Q: The target is an ASCH domain-containing protein from the Parcubacteria group: MEKHFLKIRQRDKFVFDAIKNGGKTIETRAGSVLYNKIEPGDILVFVCGKEKLEKKVVKATHFKSADDMLKYYDYKKIQPFSDSLEEAKKLYDSFTNYKERLKEFGILAFELE

The starting minibinder is: NELEEILEELAGDYDDKFIKRLMKATLKLMKKYGVPKSVVKKVKKAFIFEGAEDILPMQVYQIVKTILKDEKVNKKVLKMILKEIIAYIKKNQ

The two are predicted to dock like this:
């Protein structure tokens, strides 16, 4: 099993904290060379500034779109800090170039324990 | 392992200017060791795709390792490149 280091920007510390407190049990990333090879049993090491947090991947699922993923999962398991499905969808639209990246490469969802 | 220890020692707020310098130095290093131009372009494209603001120095290492292994770059060449990436991170933090 491999370790994978994932950056969470310090301005997004609330995301890191949600993973830490167990509210966010599903991590998501645009498909890429960094993330496509993450498998169940691997360890994700989240890095936010000088803080680190390890979580085990129990399931990895690839979706063609964020919309498909949000139909499959309860959005609160991905974004417990969001107040509605619409807010969760808007968050994915707010990242620079993320819309184009997701359209071409899809989105990966990692269920964590 | 050594890479994790380096990240712990040098972890913190990474300036995206440092990541951009590391990316540039890495591409030059690959050319120096004779990595095929098509593979160098593939790594450069991956760096642009991820963006310097969104990755750690460790992930620059991981991109190179993954792509060069997938492209079957000579294992000794790959090992030397990865070693020099680690040295660059350690020296220039």
């Amino acid at each position: 099993m491999e370790k994978h280091f994932l950056k969470i920007r310090q301005r997004d510390k609330f995301v890191f904290d949600a993973i830490k407190n167990g509210g966010k049990t599903i991590e998501t990333r645009a498909g890429s060379v960094l993330y496509n090879k993450i498998e169940p049993g691997d360890i994700l090491v989240f890095v936010c500034g000088k803080e680190k947090l390890e979580k085990k991947v129990v399931k990895a699922t690839h979706f063609k779109s964020a919309d498909d993923m949000l139909k499959y999962y309860d959005y609160k398991k991905i974004q417990p800090f969001s107040d509605s499905l619409e807010e969760a969808k808007k968050l994915y639209d707010s990242f620079t170039n993320y819309k184009e990246r997701l359209k071409e490469f899809g989105i990966l969802a990692f269920e964590l324990e | 392992n050594e890479l994790e220890e380096i990240l712990e020692e040098l972890a913190g707020d990474y300036d995206d200017k440092f990541i951009k310098r590391l990316m540039k130095a890495t591409l030059k290093l690959m050319k120096k060791y004779g990595v095929p131009k098509s593979v160098v372009k593939k790594v450069k494209k991956a760096f642009i795709f991820e963006g310097a603001e969104d990755i750690l120095p460790m992930q620059v290492y991981q991109i190179v390792k993954t792509i060069l292994k997938d492209e079957k770059v000579n294992k000794k060449v790959l090992k030397m490149i990865l070693k020099e990436i680690i040295a660059y991170i350690k020296k220039n933090q």

A: All structures and outcomes here are computed predictions, judged at the binding interface, rather than measurements.

Q: The first candidate has asparagine in place of both Asp13 and Phe49, and glutamine in place of Glu50. On the target, Asp13 grazes Gly49, Phe49 rests against Ser32, Arg101 and Phe105, and Glu50 hydrogen-bonds to Ser32. Keep, cut, or indifferent?

A: Cut; predicted binding worsens. Asn49 hardly reaches the target, and Gln50 bonds to target Tyr35 instead. Lost hydrophobic packing may contribute.

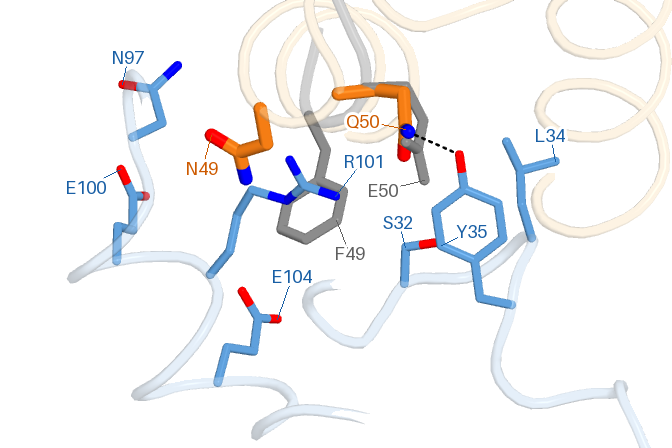
Glutamine in place of Glu50 and asparagine in place of Phe49 (old gray, new orange), with target Tyr35 and Arg101 (blue). In every panel, a dashed line is a polar contact in that particular model; the discussion ignores those that don't recur across predictions.

Q: Next come glutamate in place of Ile48, methionine in place of Gln62 and valine in place of Ile81. Only Gln62 touches the target, at Leu34. Is this likely to be stickier?

A: Yes, it is predicted to be stickier, and becomes the parent sequence. Met62 only brushes target Leu34, while binder Glu53 gains salt bridges to target Arg9 and Arg11, so the benefit may be indirect.

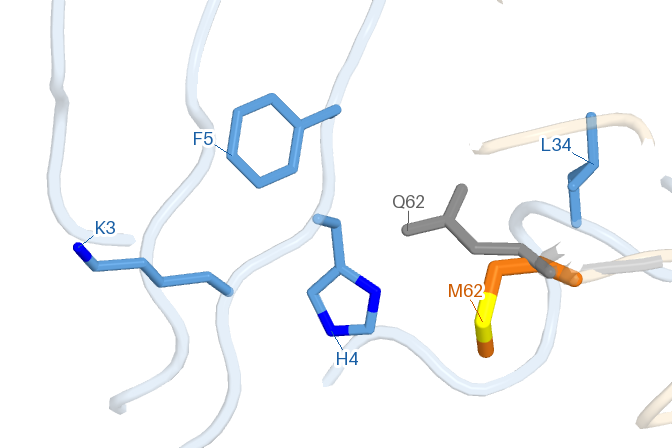
Methionine in place of Gln62, with target Phe5 and Leu34.

Q: Asparagine in place of Asp54 alters a salt bridge partner of target Arg9, and glutamine in place of Met58 a neighbor of target Phe5. Upgrade or downgrade?

A: A predicted upgrade, and the new parent sequence. Gln58 still meets target Phe5, and binder Glu8 and Met62 settle against target Lys3 and Leu34. That packing may outweigh the lost bridge.

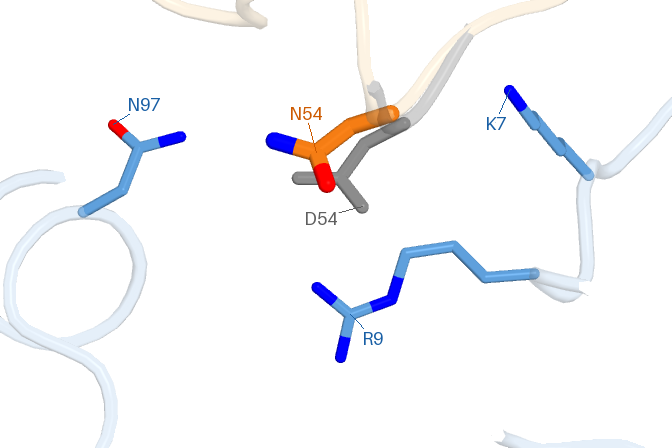
Asparagine in place of Asp54, with target Lys7 and Arg9.

Q: Take glutamine in place of Asn54, arginine in place of Gln58 and leucine in place of Lys65. Only Gln58 makes substantial contact, with target Phe5. Does predicted affinity drop?

A: Yes, it is predicted to drop sharply. Arg58 keeps that contact, but binder Glu8 loses its salt bridge to target Lys3. Extra positive charge may suit this lysine-rich strand poorly.

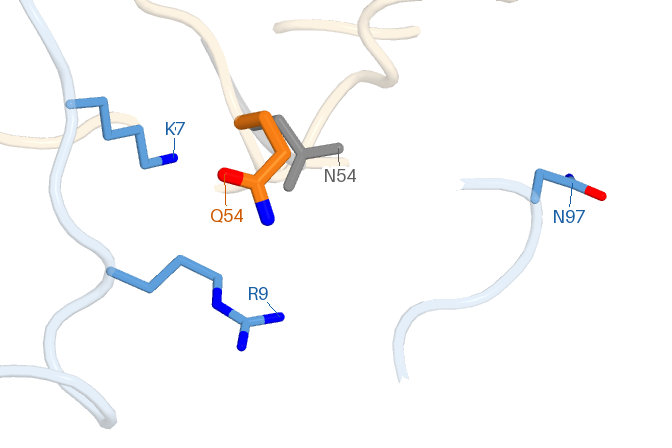
Glutamine in place of Asn54, with target Lys7 and Arg9.

Q: Give me a call on tyrosine in place of Phe49, which lies against target Arg101 and Phe105, with serine in place of Ile55, which skims target Lys7 and Leu34.

A: Cut; modelled binding worsens. Tyr49 adds a hydrogen bond to the backbone of target Gly31, but binder Met62 loses its packing on target Leu34, perhaps reflecting a shifted fit.

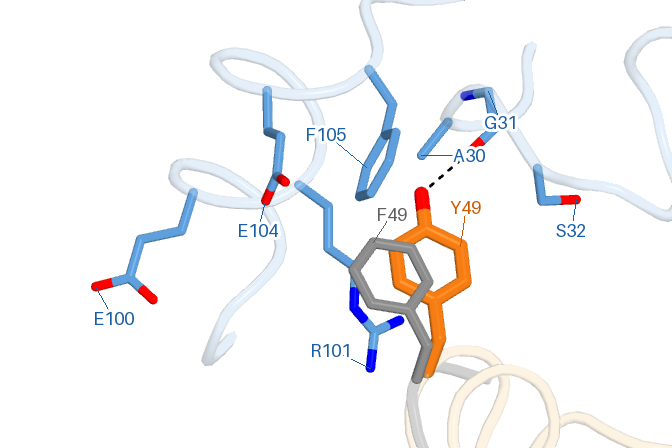
Tyrosine in place of Phe49, with target Gly31, Arg101 and Phe105.

Q: Now serine in place of Ala46 and valine in place of Ile67, both near target Val33, join tyrosine in place of Glu50, which pairs with target Arg101. Likely stickier?

A: No, the prediction is less sticky. Tyr50 hydrogen-bonds along the target's Ser32 loop but cannot form the salt bridge, a plausible cost.

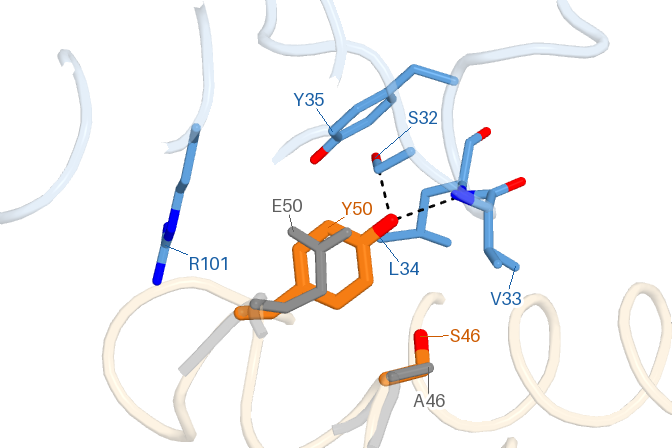
Tyrosine in place of Glu50 and serine in place of Ala46, with target Ser32, Val33 and Arg101.

Q: Consider asparagine in place of Leu10, tyrosine in place of Asn54 and tryptophan in place of Asp70. Only Asp70 is firmly engaged, bridging to target Lys37. Upgrade or downgrade?

A: A large predicted downgrade. Tyr54 leans on target Arg9, but Trp70 finds no steady partner. The lost charge pair may matter, as may a polar residue unsettling the binder's first helix.

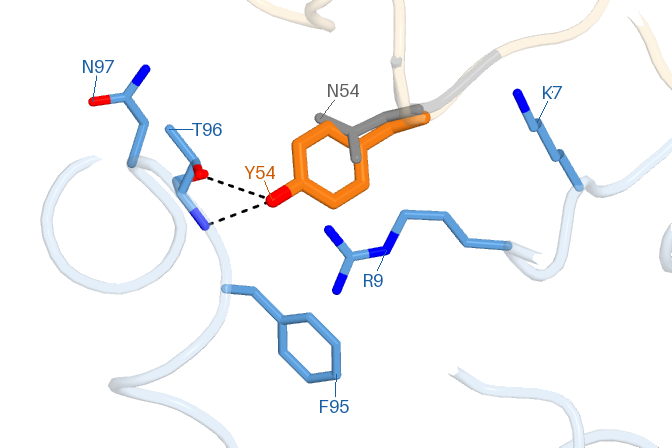
Tyrosine in place of Asn54, with target Arg9 and Thr96.

Q: Threonine in place of Asp16 and tryptophan in place of Ala52, both grazing target Lys7, accompany tyrosine in place of Gln59, which hydrogen-bonds to the target's Phe5 backbone and Tyr35. Is affinity expected to fall?

A: Yes, it is expected to fall steeply. No reliable binding arrangement emerges, so there are no new contacts to interpret.

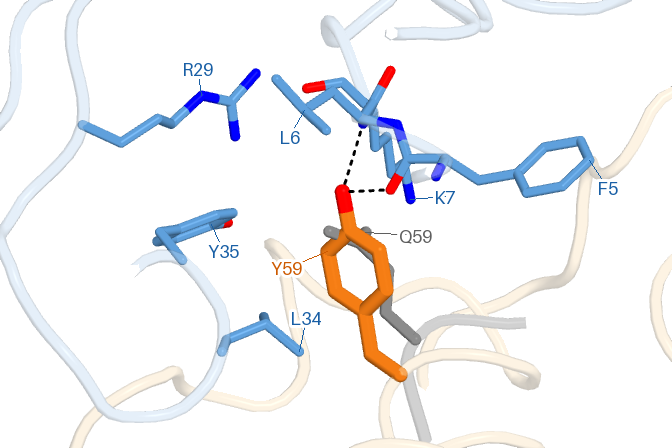
Tyrosine in place of Gln59, with target Phe5 and Tyr35.

Q: Tryptophan in place of Ala52 and tyrosine in place of Gln59 recur, now with alanine in place of Ile67, which touches target Val33. Keep or cut?

A: Cut; predicted binding is far worse, again without a dependable placement. The two shared bulky residues may crowd the interface, though neither is tested alone.

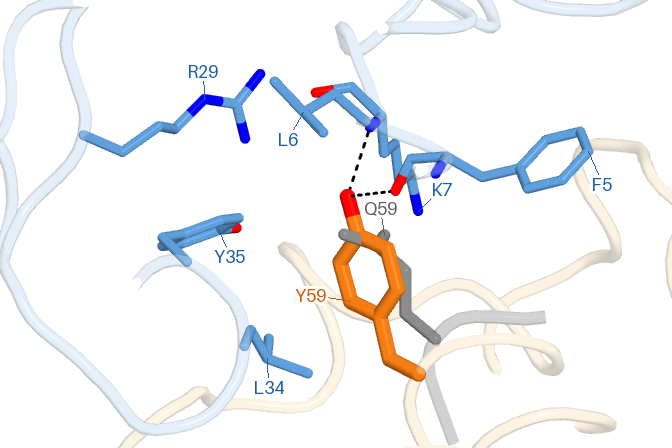
Tyrosine in place of Gln59, with target Phe5, Leu34 and Tyr35.

Q: What about aspartate in place of Phe49 and lysine in place of Glu50, both contacting target Arg101, plus glycine in place of Ala52, near target Lys7? Any stickier?

A: No, far less sticky in the prediction, which cannot place the binder with confidence. Losing a hydrophobic contact and putting positive charge near an arginine could both hurt.

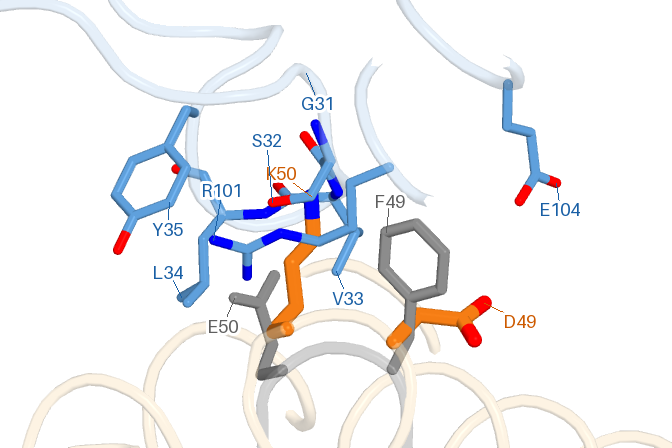
Lysine in place of Glu50 and aspartate in place of Phe49, overlaid on the parent's pose, with target Ser32 and Arg101.

Q: Next is serine in place of Glu8, which contacts target Lys3, Phe5 and Lys52, with isoleucine in place of Leu10, which has no steady partner. Upgrade or downgrade?

A: Neither; a predicted sideways move. Both new residues bond to target Lys52 through their backbones, and the salt bridge to target Lys3 appears dispensable.

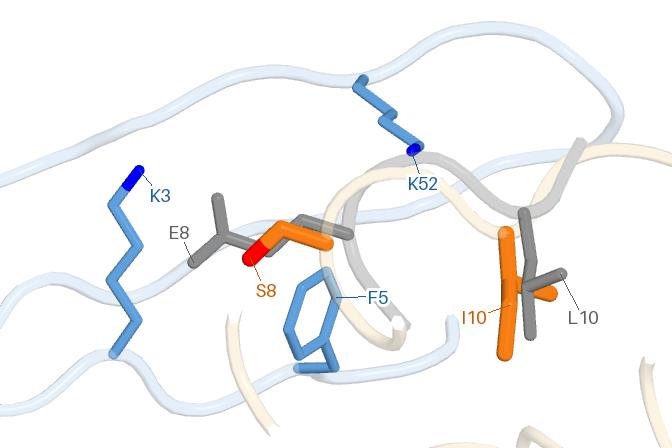
Serine in place of Glu8 and isoleucine in place of Leu10, with target Lys3, Phe5 and Lys52.

Q: Take tyrosine in place of Phe49 and aspartate in place of Glu50, both at target Arg101, with glutamate in place of Asp70, at target Lys37. Do these mutations reduce computed affinity?

A: Yes, computed affinity falls. Asp50 keeps the salt bridge but loses target Ser32 and Leu34, probably being too short. Tyr49 and Glu70 make only glancing contact.

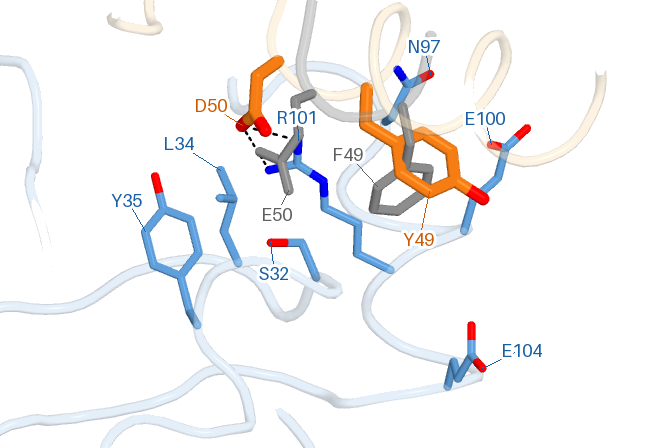
Tyrosine in place of Phe49 and aspartate in place of Glu50, with target Ser32, Leu34 and Arg101.

Q: What is your call on glutamine in place of both Asp13 and Glu50, with histidine in place of Met62? They currently meet target Gly49, Arg101 and Leu34, respectively.

A: Cut; predicted binding worsens greatly. Gln50 holds target Ser32 but loses the salt bridge, and His62 scarcely reaches target Leu34. Both charge and nonpolar packing may count.

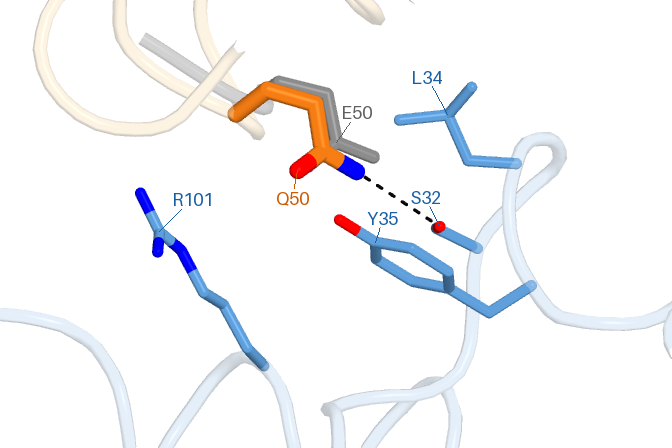
Glutamine in place of Glu50, with target Ser32 and Arg101.

Q: Arginine in place of Gly12 and glutamate in place of Asp13, both by target Gly49, come with leucine in place of Phe49, on target Arg101 and Phe105. Likely stickier?

A: Yes, predicted stickier, and this becomes the parent sequence. Glu13 hydrogen-bonds to the backbones of target Gln10 and Gly49. Leu49 keeps the packing while its backbone bonds to target Asn97 and Arg101. Glutamate's reach and leucine's smaller bulk may both help.

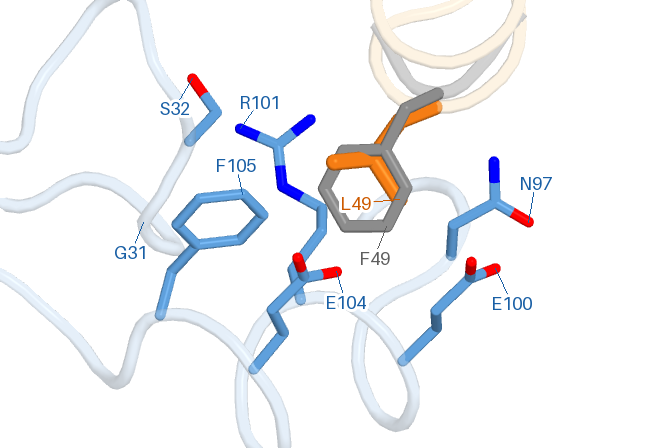
Leucine in place of Phe49, with target Asn97, Arg101 and Phe105.

Q: Tyrosine in place of both Glu13 and Leu49 changes those same contact points, alongside aspartate in place of Glu50, the partner of target Ser32 and Arg101. Upgrade or downgrade?

A: A large modelled downgrade. Both tyrosines pack but lose the hydrogen bonds, and Asp50 retains only its salt bridge. The thinner polar network is a likely cause.

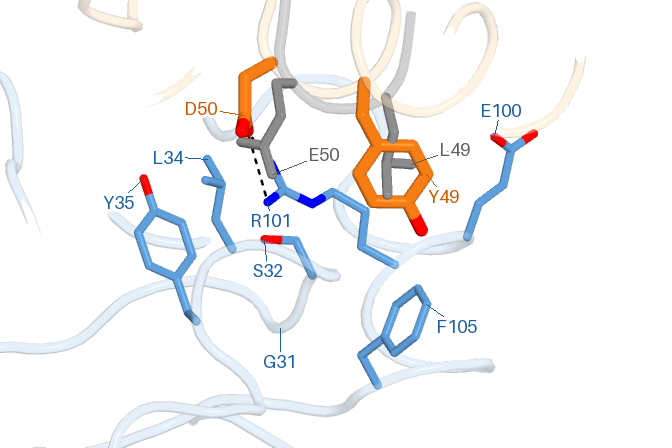
Tyrosine in place of Leu49 and aspartate in place of Glu50, with target Ser32, Arg101 and Phe105.

Q: Consider lysine in place of Arg21, isoleucine in place of Leu56 and valine in place of Lys90. Only Leu56 touches the target, at Phe5, Leu6, Lys7 and Val47. Does predicted affinity suffer?

A: No, it is predicted to stay about level, so the parent sequence stands. Ile56, similarly hydrophobic, preserves most of that packing.

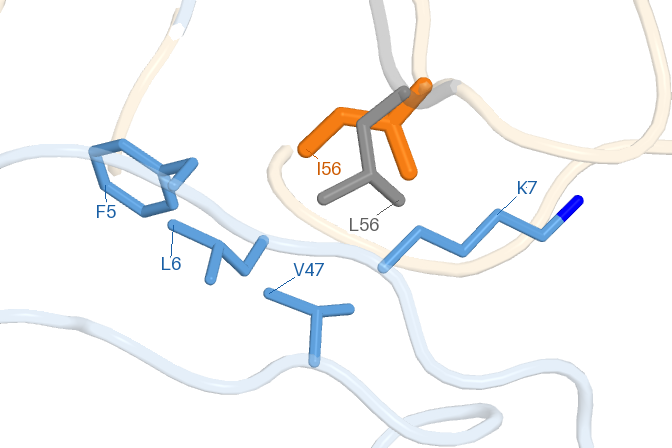
Isoleucine in place of Leu56, with target Phe5, Leu6, Lys7 and Val47.

Q: Serine in place of Ala11, histidine in place of Gln59 and glutamate in place of Asp70 alter partners of target Phe5, Tyr35 and Lys37, respectively. Keep, cut, or indifferent?

A: Cut; computed binding worsens. Ser11 gains a hydrogen bond to target Lys52, but His59 loses the one to target Tyr35 and Glu70 lacks the salt bridge. The losses probably dominate.

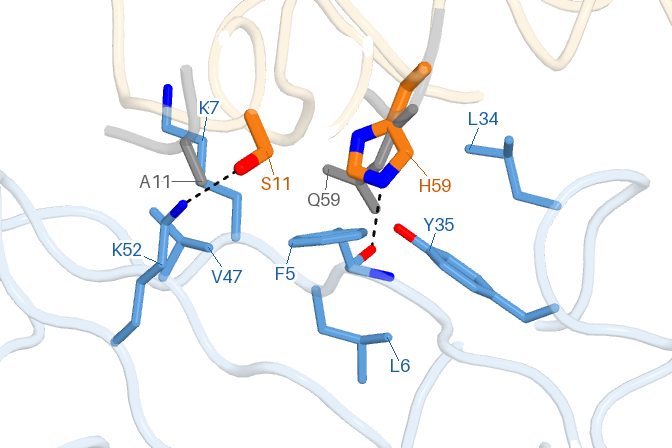
Histidine in place of Gln59 and serine in place of Ala11, with target Phe5, Tyr35 and Lys52.

Q: Take tyrosine in place of Glu13, bonded to target Gln10 and Gly49; lysine in place of Ile55, skimming target Lys7; and valine in place of Ile63, on target Val33 and Leu34. Likely stickier?

A: No, it is predicted to be far less sticky. Lys55 bonds to target Lys7 and Tyr35, but Tyr13 loses its hydrogen bonds and Val63 misses target Val33, which may cost more.

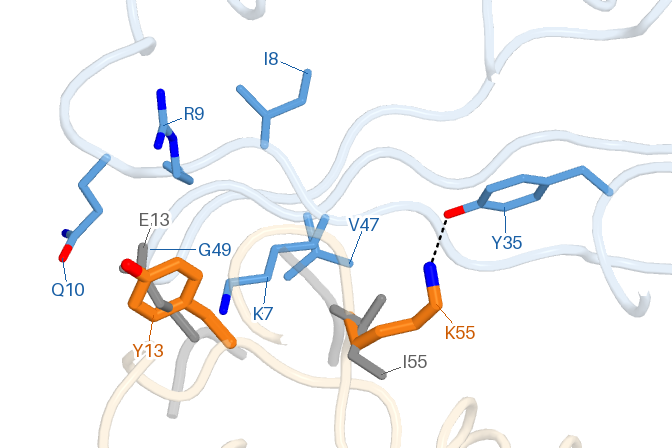
Tyrosine in place of Glu13 and lysine in place of Ile55, with target Lys7, Gln10, Tyr35 and Gly49.

Q: Which candidate is best overall?

A: The one carrying Arg12, Glu13, Glu48, Leu49, Asn54, Gln58, Met62 and Val81, which has a confidently modelled interface and is predicted to bind far better than the start: NELEEILEELAREYDDKFIKRLMKATLKLMKKYGVPKSVVKKVKKAFELEGAENILPQQVYMIVKTILKDEKVNKKVLKMVLKEIIAYIKKNQ

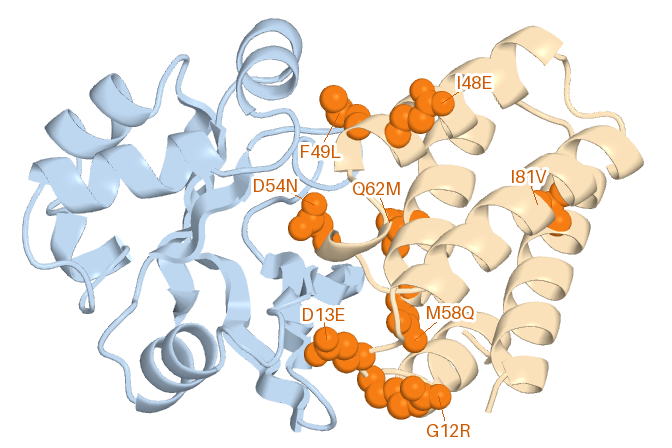
The final complex, with the target pale blue, the binder pale orange and mutated side chains as orange spheres.

Q: What does this target want from a binder?

A: Mutations come in groups, so individual roles are inferred. The predictions favor hydrophobic side chains at binder position 56, against target Phe5 and Val47; at 62, 63 and 67, over target Val33 and Leu34; and at 49, where leucine meets target Arg101 and Phe105.

They also favor polar residues of matching length and charge: binder Glu50 for target Ser32 and Arg101, Gln59 for the target's Phe5 backbone and Tyr35, Glu13 for the backbones of target Gln10 and Gly49, and Asp70 for target Lys37. They disfavor candidates that replace binder Glu50, Gln59 or Asp70, put tyrosine at 13 or 49, or make 49 small and polar.